Target, a profilin from Nonomuraea: MPNMQDILDRELMISATFDGAAIFNTAGELYAISPTRFRITPEEISTVISAYSDPSDVQANGFQVAGHKYDYSPHSDRTLKGRSRDHRPGPDQERAGVICVKSKQTVDDDQVIAIGRYRVGINPHRALMEVEHMVDGINQLAWFIPDPP

Starting design, a 72-residue minibinder: SYEDFDPEDVRLYRALYGLNKAVEQAILNFLKEELGFSPEELYEAKKILVEKGFRWVDETYDKLRRLRRAAR

The two are predicted to dock like this:
């Protein structure tokens, strides 16, 4: 079974929708990142994790990912969105953004949080579905037999 | 704050996206099982299918969304 970095590269980064993406566990530990310069600080990931339990702070103040500021927008119990506060492309509604998806809880497995940052002009529905699709694939593999060496 | 997605738009996009991914997987399985594509060839094929697929999904979504809006 491919590791988390392989999954990120082949399932999410392959579409060129995202200019940065990462997978963490719910303790804030990094499992995968692309590109390596797409750095998400411990404070940034902690804020995202906390927003799933209590969104009041991000609702009031927004949040940061890789040093960029986003306005919080809820979507579902597992998916939250951010629309860029730092850059505006013009009068249109297609701002850059970020999609964060938390995996479903399985028996003894840790949950993951996948984060994808997309550029100005990207269809946000596509960004949403791509991150959710990758996370759903990770959930389906949760019971799989260990990888060969 | 930012306006959330229309639930009907999300459902429409999800349906088109899901169909596209099912077609993608079926084609990649055929290339692997029937034509014997290597892992590297399958990766390049996936890049092609992904590029064409999201174009089809986005274009079809836009057209169907406009059609639904005009009918209301």
């Amino acid at each position: 079974m491919p590791n988390m970095q392989d999954i990120l590269d082949r399932e999410l980064m392959i579409s060129a929708t995202f200019d940065g993406a990462a997978i963490f566990n719910t303790a804030g530990e990094l499992y995968a990142i692309s590109p390596t310069r797409f750095r998400i600080t411990p404070e940034e990931i902690s804020t995202v994790i906390s927003a799933y339990s209590d969104p009041s702070d991000v609702q009031a103040n927004g949040f940061q990912v890789a040093g960029h500021k986003y306005d919080y927008s809820p979507h579902s119990d597992r998916t939250l969105k951010g629309r860029s506060r730092d850059h505006r492309p013009g009068p249109d509604q297609e701002r850059a953004g970020v999609i964060c998806v938390k995996s479903k809880q399985t028996v003894d497995d840790d949950q993951v949080i996948a984060i994808g940052r997309y550029r100005v002009g990207i269809n946000p529905h596509r960004a949403l579905m791509e991150v959710e699709h990758m996370v759903d694939g990770i959930n389906q593999l949760a019971w799989f037999i260990p990888d060969p060496p | 704050s930012y306006e959330d997605f229309d639930p009907e738009d999300v459902r429409l996009y999800r349906a088109l996206y899901g169909l596209n991914k099912a077609v993608e997987q079926a084609i990649l399985n055929f290339l692997k099982e029937e034509l014997g594509f290597s892992p590297e060839e399958l990766y390049e094929a996936k890049k092609i299918l992904v590029e064409k697929g999201f174009r089809w999904v986005d274009e079809t979504y836009d057209k169907l969304r406009r059609l639904r809006r005009a009918a209301r």

The site takes in the target's helical stretch from Pro124 to His133, a second helical patch at Arg10, Glu11, Ile14 and Ser15, and the strand residues His75, Lys81 and Arg83. The binder meets it with an N-terminal loop and two helices. All structures and binding outcomes here are computed predictions, and none comes from an experiment.

The first variant changes the binder's Arg14 to Lys. This arginine in helix 1 lies against the target's Met129 and forms a salt bridge with Glu132, but also sits near the positively charged Arg78. The change is predicted to be tolerated, with no real gain, so the starting design stays. Lysine keeps the Met129 contact and loses the salt bridge, which suggests that this charge pair contributes little overall.

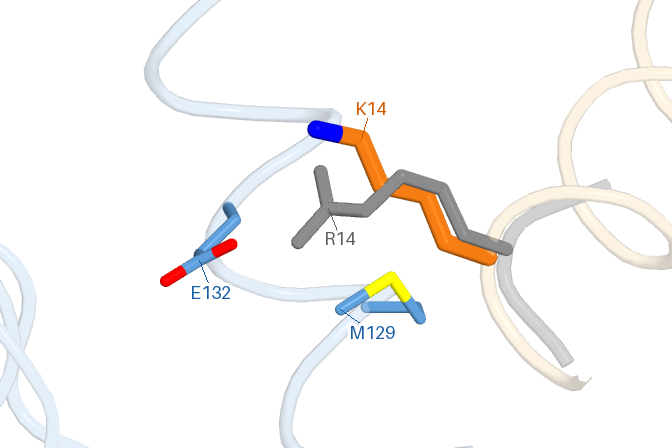
Arg14 to Lys beside Met129 and Glu132, with the old side chain gray, the new one orange and target residues blue. Throughout, dashed lines are the polar contacts of just the one model drawn; the description keeps to bonds found in a majority of the models.

Also in helix 1, Tyr13 rests on the target's His125, Arg126 and Met129. Changing Tyr13 to Gln is predicted to be damaging. Glutamine only grazes Asn123, His125 and Met129, and several contacts elsewhere slip. A flexible polar chain probably cannot cover this surface as a broad ring does.

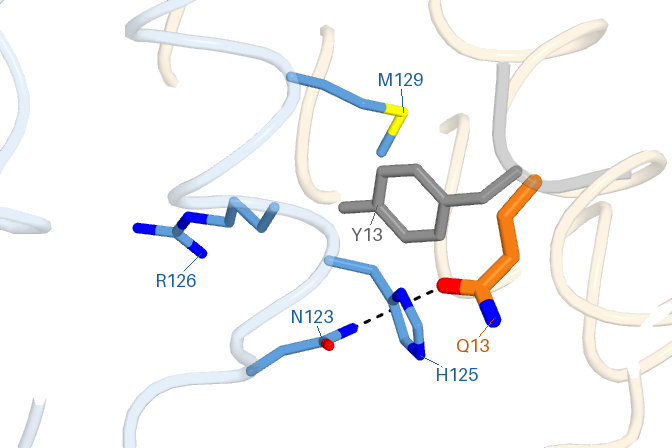
Tyr13 to Gln with the target's Asn123, His125, Arg126 and Met129.

Next come Tyr17 to Ala and Tyr61 to Asp together. Tyr17, in helix 1, covers the target's Met129, Glu130 and His133 and hydrogen-bonds to Glu130, while Tyr61, in helix 2, touches and hydrogen-bonds to His125. The variant is predicted to bind far worse. It has no reliable modelled placement on the target. Losing two rings may remove too much contact area, but the blame cannot be divided.

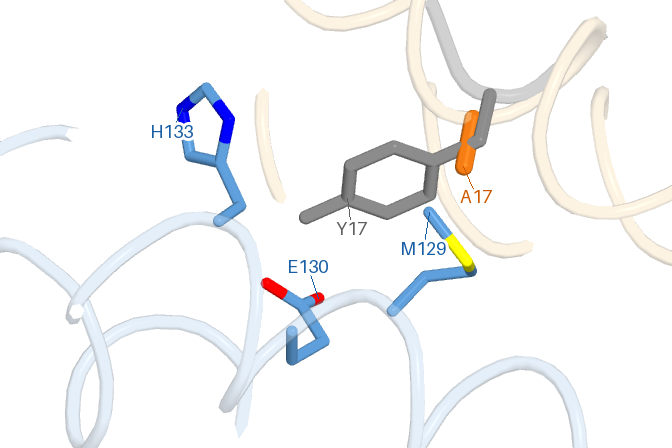
Tyr17 to Ala, overlaid on the earlier design's pose, with the target's Met129, Glu130 and His133.

Changing Arg14 to Phe puts a ring in place of the side chain that reaches the target's Met129 and Glu132. Predicted binding is about the same. The ring lies on His125, Leu128 and Met129, but the binder shifts and Tyr13 loses its Met129 contact, so gains and losses may cancel.

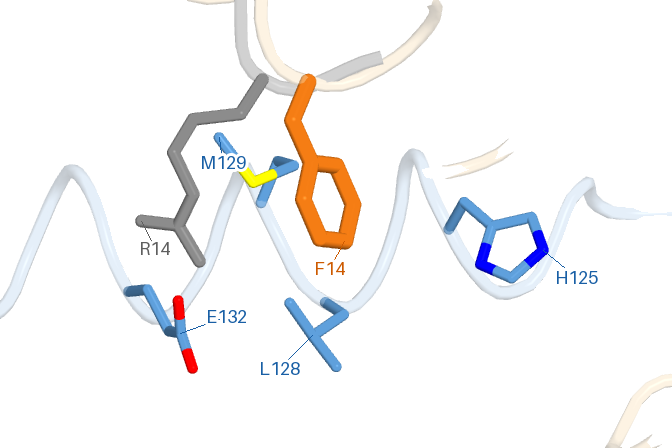
Arg14 to Phe with the target's His125, Leu128, Met129 and Glu132.

Two changes in helix 2 follow, Glu51 to Arg and Tyr61 to Phe. Glu51 has no steady partner, and Tyr61 has its ring and hydroxyl on the target's His125. The pair is predicted to be advantageous, and this becomes the best design so far. Arg51 hydrogen-bonds to the backbone of the target's Ile14, and Phe61 stays on His125 without a hydrogen bond. The binder's Tyr2 also gains contacts with Glu94 and Asn123, while Tyr17 loses its hydrogen bond. This variant alone cannot show which change helps.

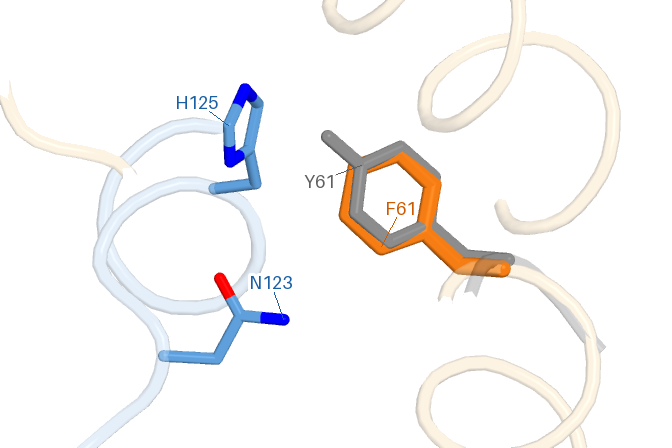
Tyr61 to Phe with the target's Asn123 and His125.

On that new background, Tyr17 to Val replaces the ring spanning the target's Met129, Glu130 and His133. The predicted damage is large. Valine reaches only Met129, and the binder's Lys46 loses its salt bridge to the target's Glu11. A short branched side chain seems unable to span this stretch of helix.

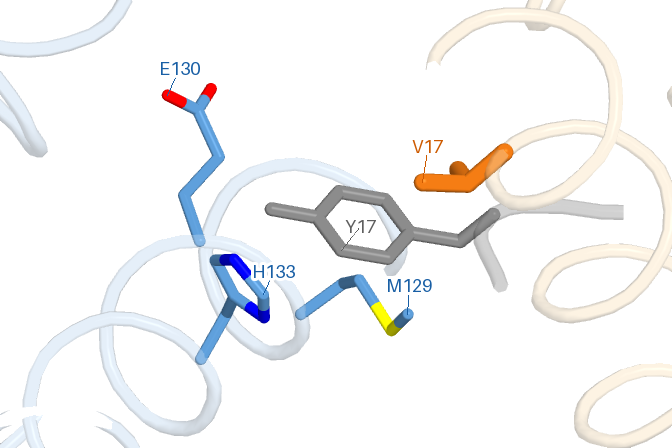
Tyr17 to Val with the target's Met129, Glu130 and His133.

Arg51 to Lys keeps the charge of the residue that hydrogen-bonds to the target's Ile14 backbone. The change is predicted to be tolerated, and arginine stays. Lysine finds no lasting contact, so the hydrogen bond looks dispensable.

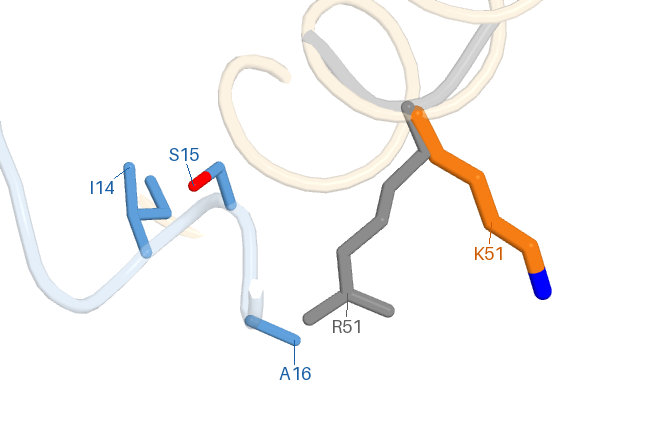
Arg51 to Lys with the target's Ile14, Ser15 and Ala16.

Another variant combines Tyr17 to Leu with Phe54 to Met. Tyr17 covers the target's Met129, Glu130 and His133, and Phe54, in helix 2, touches Ser15, Arg126 and Glu130. Much worse binding is predicted. Leu17 holds only Met129, and Met54 keeps Arg126 and Glu130. The resemblance to Val17 points toward position 17, though methionine may contribute.

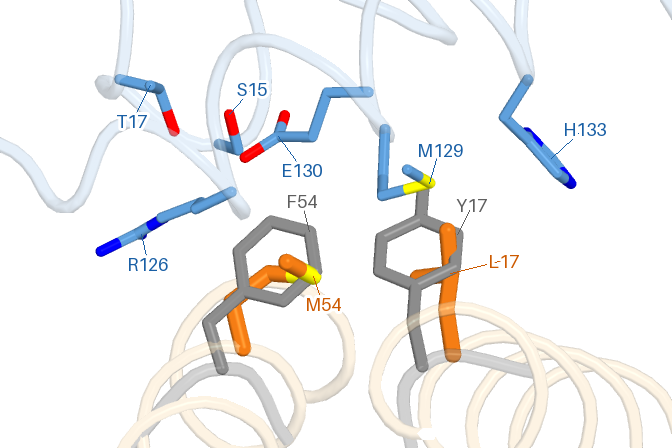
Phe54 to Met and Tyr17 to Leu with the target's Ser15, Thr17, Arg126, Met129, Glu130 and His133.

Phe54 to Leu, on its own, replaces the ring that meets the target's Ser15, Arg126 and Glu130. This variant is predicted to bind better and becomes the best design so far, carrying Arg51, Leu54 and Phe61. Leucine retains Arg126 and Glu130 but gives up Ser15. It may fit more comfortably, but the contacts do not explain the gain.

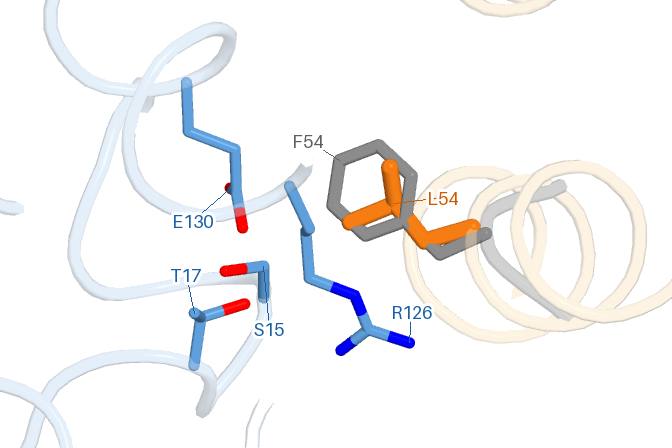
Phe54 to Leu with the target's Ser15, Thr17, Arg126 and Glu130.

Back in helix 1, Val10 to Gln accompanies Tyr13 to Ser. Val10 just brushes the target's His75 and His125, whereas Tyr13 lies across His125, Arg126 and Met129. Together they are predicted to be damaging. Gln10 has no steady contact, Ser13 hardly reaches Met129, and the binder's Phe61 comes off His125. Given the Gln13 result, the missing ring is a likely contributor.

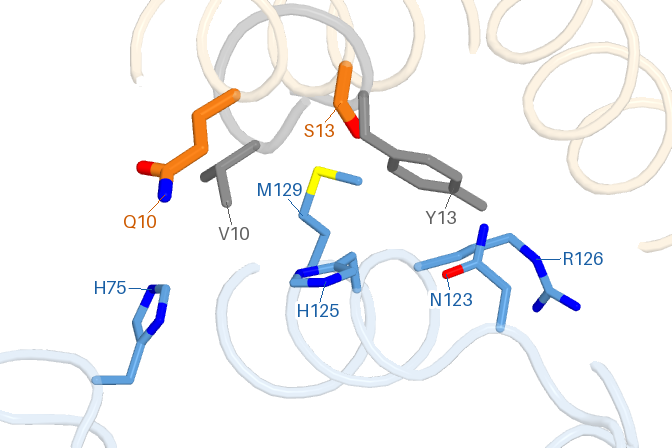
Tyr13 to Ser and Val10 to Gln with the target's His75, Asn123, His125, Arg126 and Met129.

Leu19 to Ala shortens a helix 1 residue that has no regular contact with the target. The prediction is essentially unchanged, and leucine stays. Alanine makes no contact either, as expected for a position outside the interface.

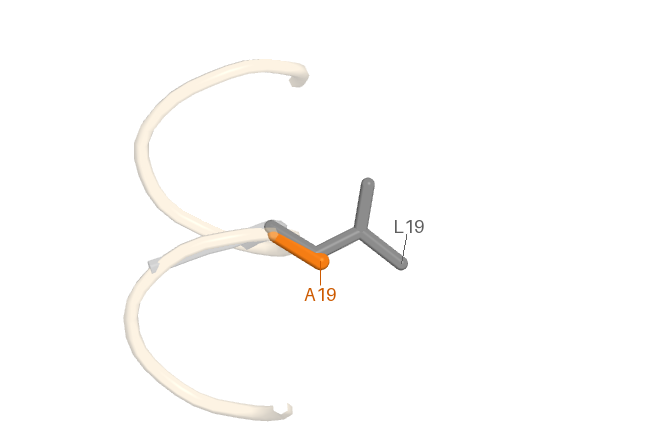
Leu19 to Ala, with no target residue near enough to draw.

Phe61 to His changes the ring lying on the target's His125. The swap is predicted to be tolerated, without displacing phenylalanine. Histidine keeps the contact, and the binder's Asp58 gains a hydrogen bond to Asn123. A polar ring apparently serves here too.

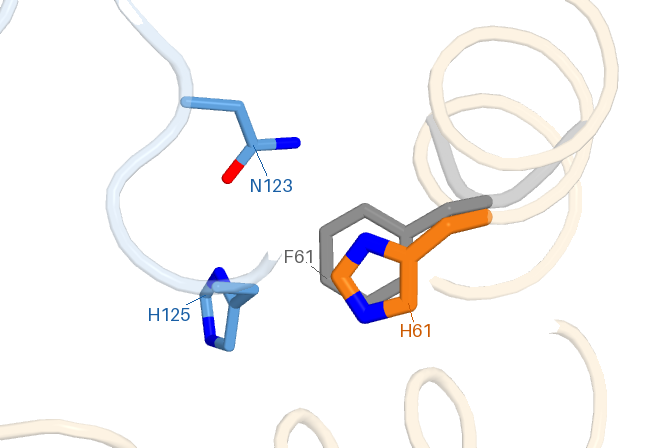
Phe61 to His with the target's Asn123 and His125.

Asp9 to Gln removes a charge from a helix 1 residue that skims the target's His125. The variant is predicted to bind about as well and is not carried forward. Glutamine touches His125 just as lightly, so the charge probably matters little.

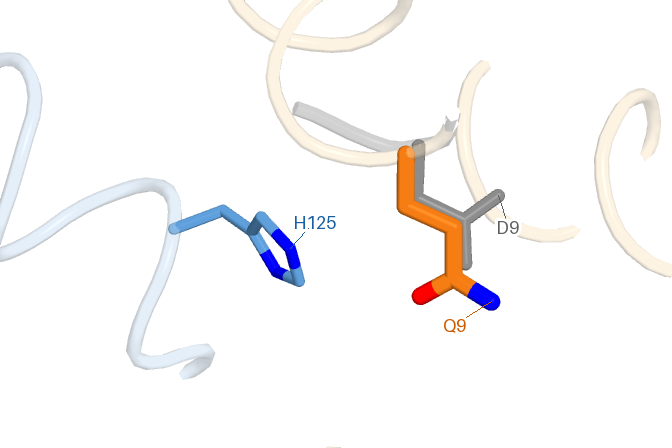
Asp9 to Gln with the target's His125.

Gly18 to Ile is then paired with Arg51 to Glu. Gly18, in helix 1, has no steady contact, while Arg51 bonds to the target's Ile14 backbone and touches Ser15. The pair is predicted to be neutral, leaving the best design so far in place. Ile18 grazes Met129 and His133, and Glu51 loses both contacts. Either the effects are small or they offset each other.

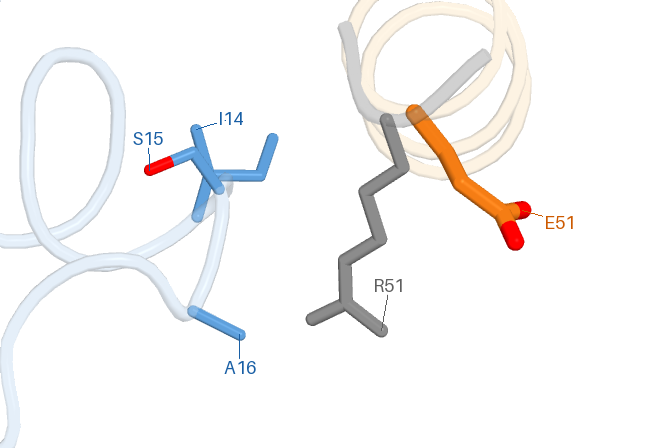
Arg51 to Glu with the target's Ile14, Ser15 and Ala16.

Tyr17 to Ala returns, now with Lys21 to Arg. Tyr17 spans the target's Met129, Glu130 and His133, and Lys21, one turn along, leans on His133. This variant is predicted to bind worse. Ala17 touches only Met129, while Arg21 adds a hydrogen bond to His133. That bond apparently cannot make up for the ring.

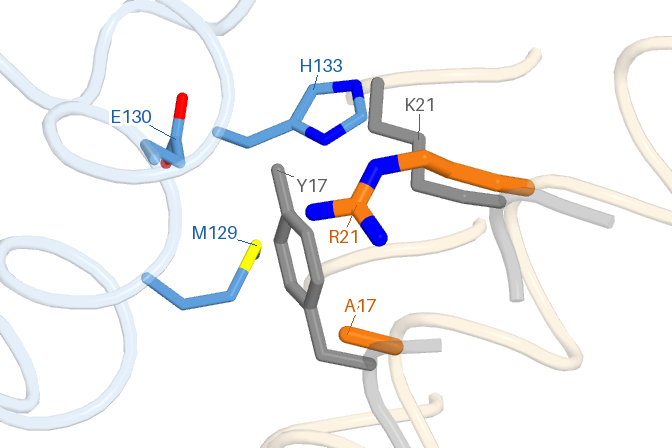
Tyr17 to Ala and Lys21 to Arg with the target's Met129, Glu130 and His133.

Leu54 to Ala comes with Phe61 to Trp. Leu54 touches the target's Arg126 and Glu130, and Phe61 sits on His125. The combination is predicted to be tolerated but offers no advance. Ala54 keeps only Arg126, Trp61 stays on His125, and the binder's Glu3 and Asp58 gain polar contacts. Bulk at 54 may be unnecessary, unless these other contacts compensate.

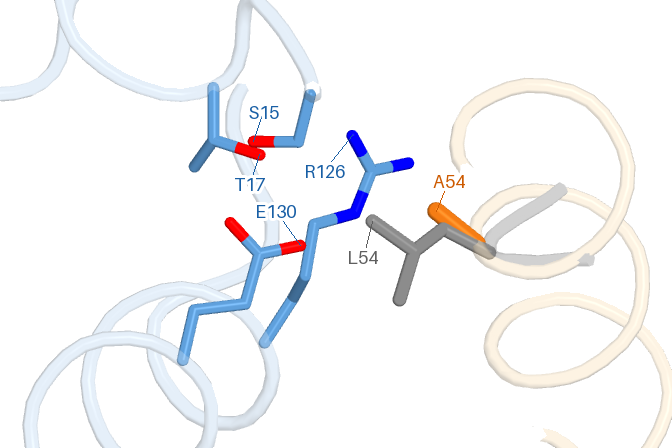
Leu54 to Ala with the target's Ser15, Thr17, Arg126 and Glu130.

Val10 to Ser and Asp58 to Glu are made together. Val10 lightly touches the target's His75 and His125, and Asp58, in helix 2, forms a salt bridge with Arg126. They are predicted to be severely damaging. Ser10 only skims His125, and Glu58 contacts Asn123 instead of Arg126. The extra methylene may misplace the charge, although an effect of losing valine cannot be excluded.

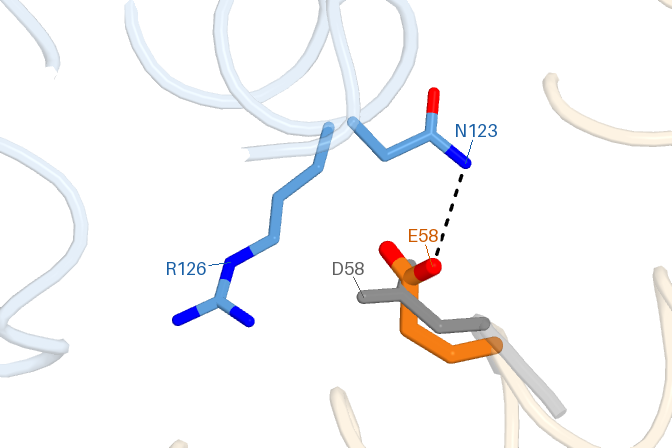
Asp58 to Glu with the target's Asn123 and Arg126.

Arg51 to Glu, this time alone, reverses the charge of the residue touching the target's Ile14 and Ser15. No appreciable change in binding is predicted, and arginine is retained. Glutamate makes no steady contact. This suggests that the earlier gain owed more to Tyr61 to Phe, although position 54 has changed since then.

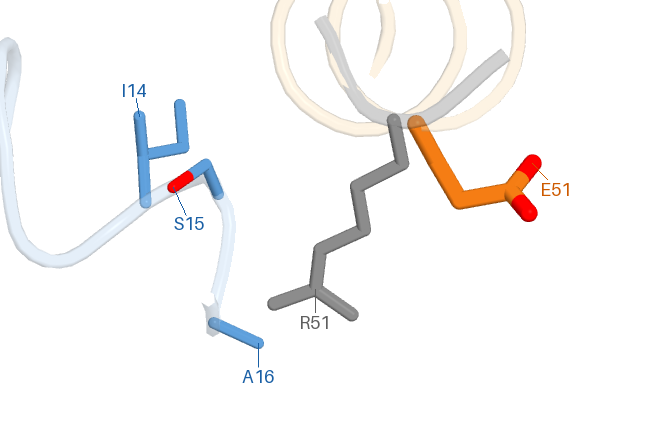
Arg51 to Glu with the target's Ile14, Ser15 and Ala16.

Lys46 to Phe replaces a helix 2 residue that pairs with the target's Glu11 and lies against Ile14. The change is predicted to be damaging. Phenylalanine still touches Ile14, but the salt bridge is gone and the binder's Val50 loses its Ile14 contact. Lysine probably suits this spot because it offers both a charged tip and a nonpolar stem.

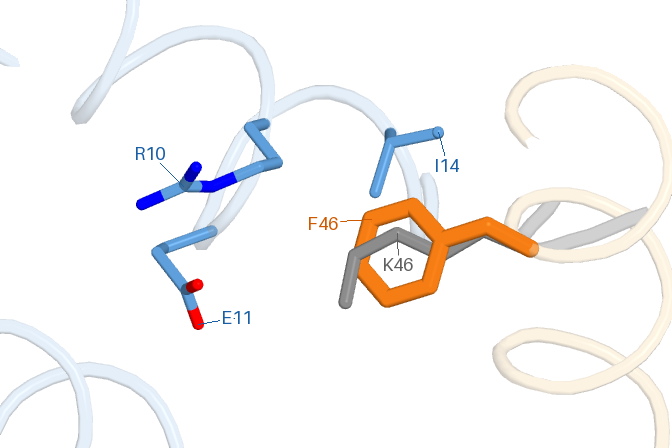
Lys46 to Phe with the target's Arg10, Glu11 and Ile14.

The best design overall carries Glu51 to Arg, Phe54 to Leu and Tyr61 to Phe. It is predicted to bind far better than the starting design, with a confidently modelled interface.

Its sequence: SYEDFDPEDVRLYRALYGLNKAVEQAILNFLKEELGFSPEELYEAKKILVRKGLRWVDETFDKLRRLRRAAR

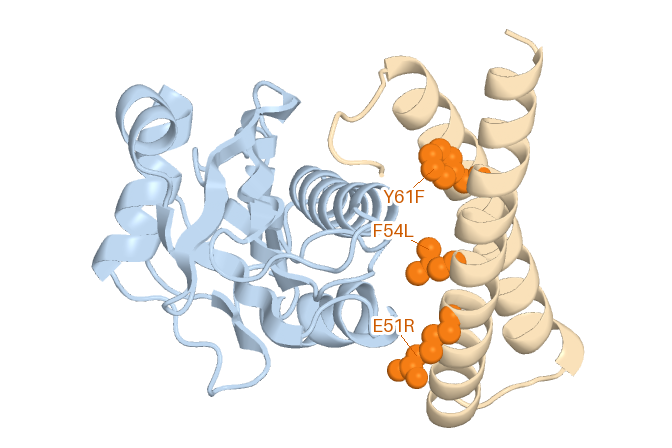
The final complex, with the target pale blue, the binder pale orange and the side chains that differ from the start as orange spheres.

The predictions favor broad aromatic coverage of the target's His125 to His133 stretch, supplied by the binder's Tyr13 and Tyr17. Every variant that replaces either ring with a smaller, nonaromatic side chain fares worse. In helix 2 they favor leucine over phenylalanine at 54, and a ring at 61 against His125, where Phe, His and, alongside Ala54, Trp all serve. They also favor keeping Lys46 opposite the target's Glu11 and, less certainly, the short Asp58 opposite Arg126. Avoid phenylalanine at 46 and the combination of Ser10 with Glu58.

The binder's Phe5, Tyr43, Lys47 and Val50 also contact the target but are never varied, so their requirements remain open. Positions 9, 14, 19 and 51 accept the changes tried, even where a salt bridge or hydrogen bond is lost, so the predictions favor preserving the two tyrosines and Lys46 over adding polar contacts at those positions.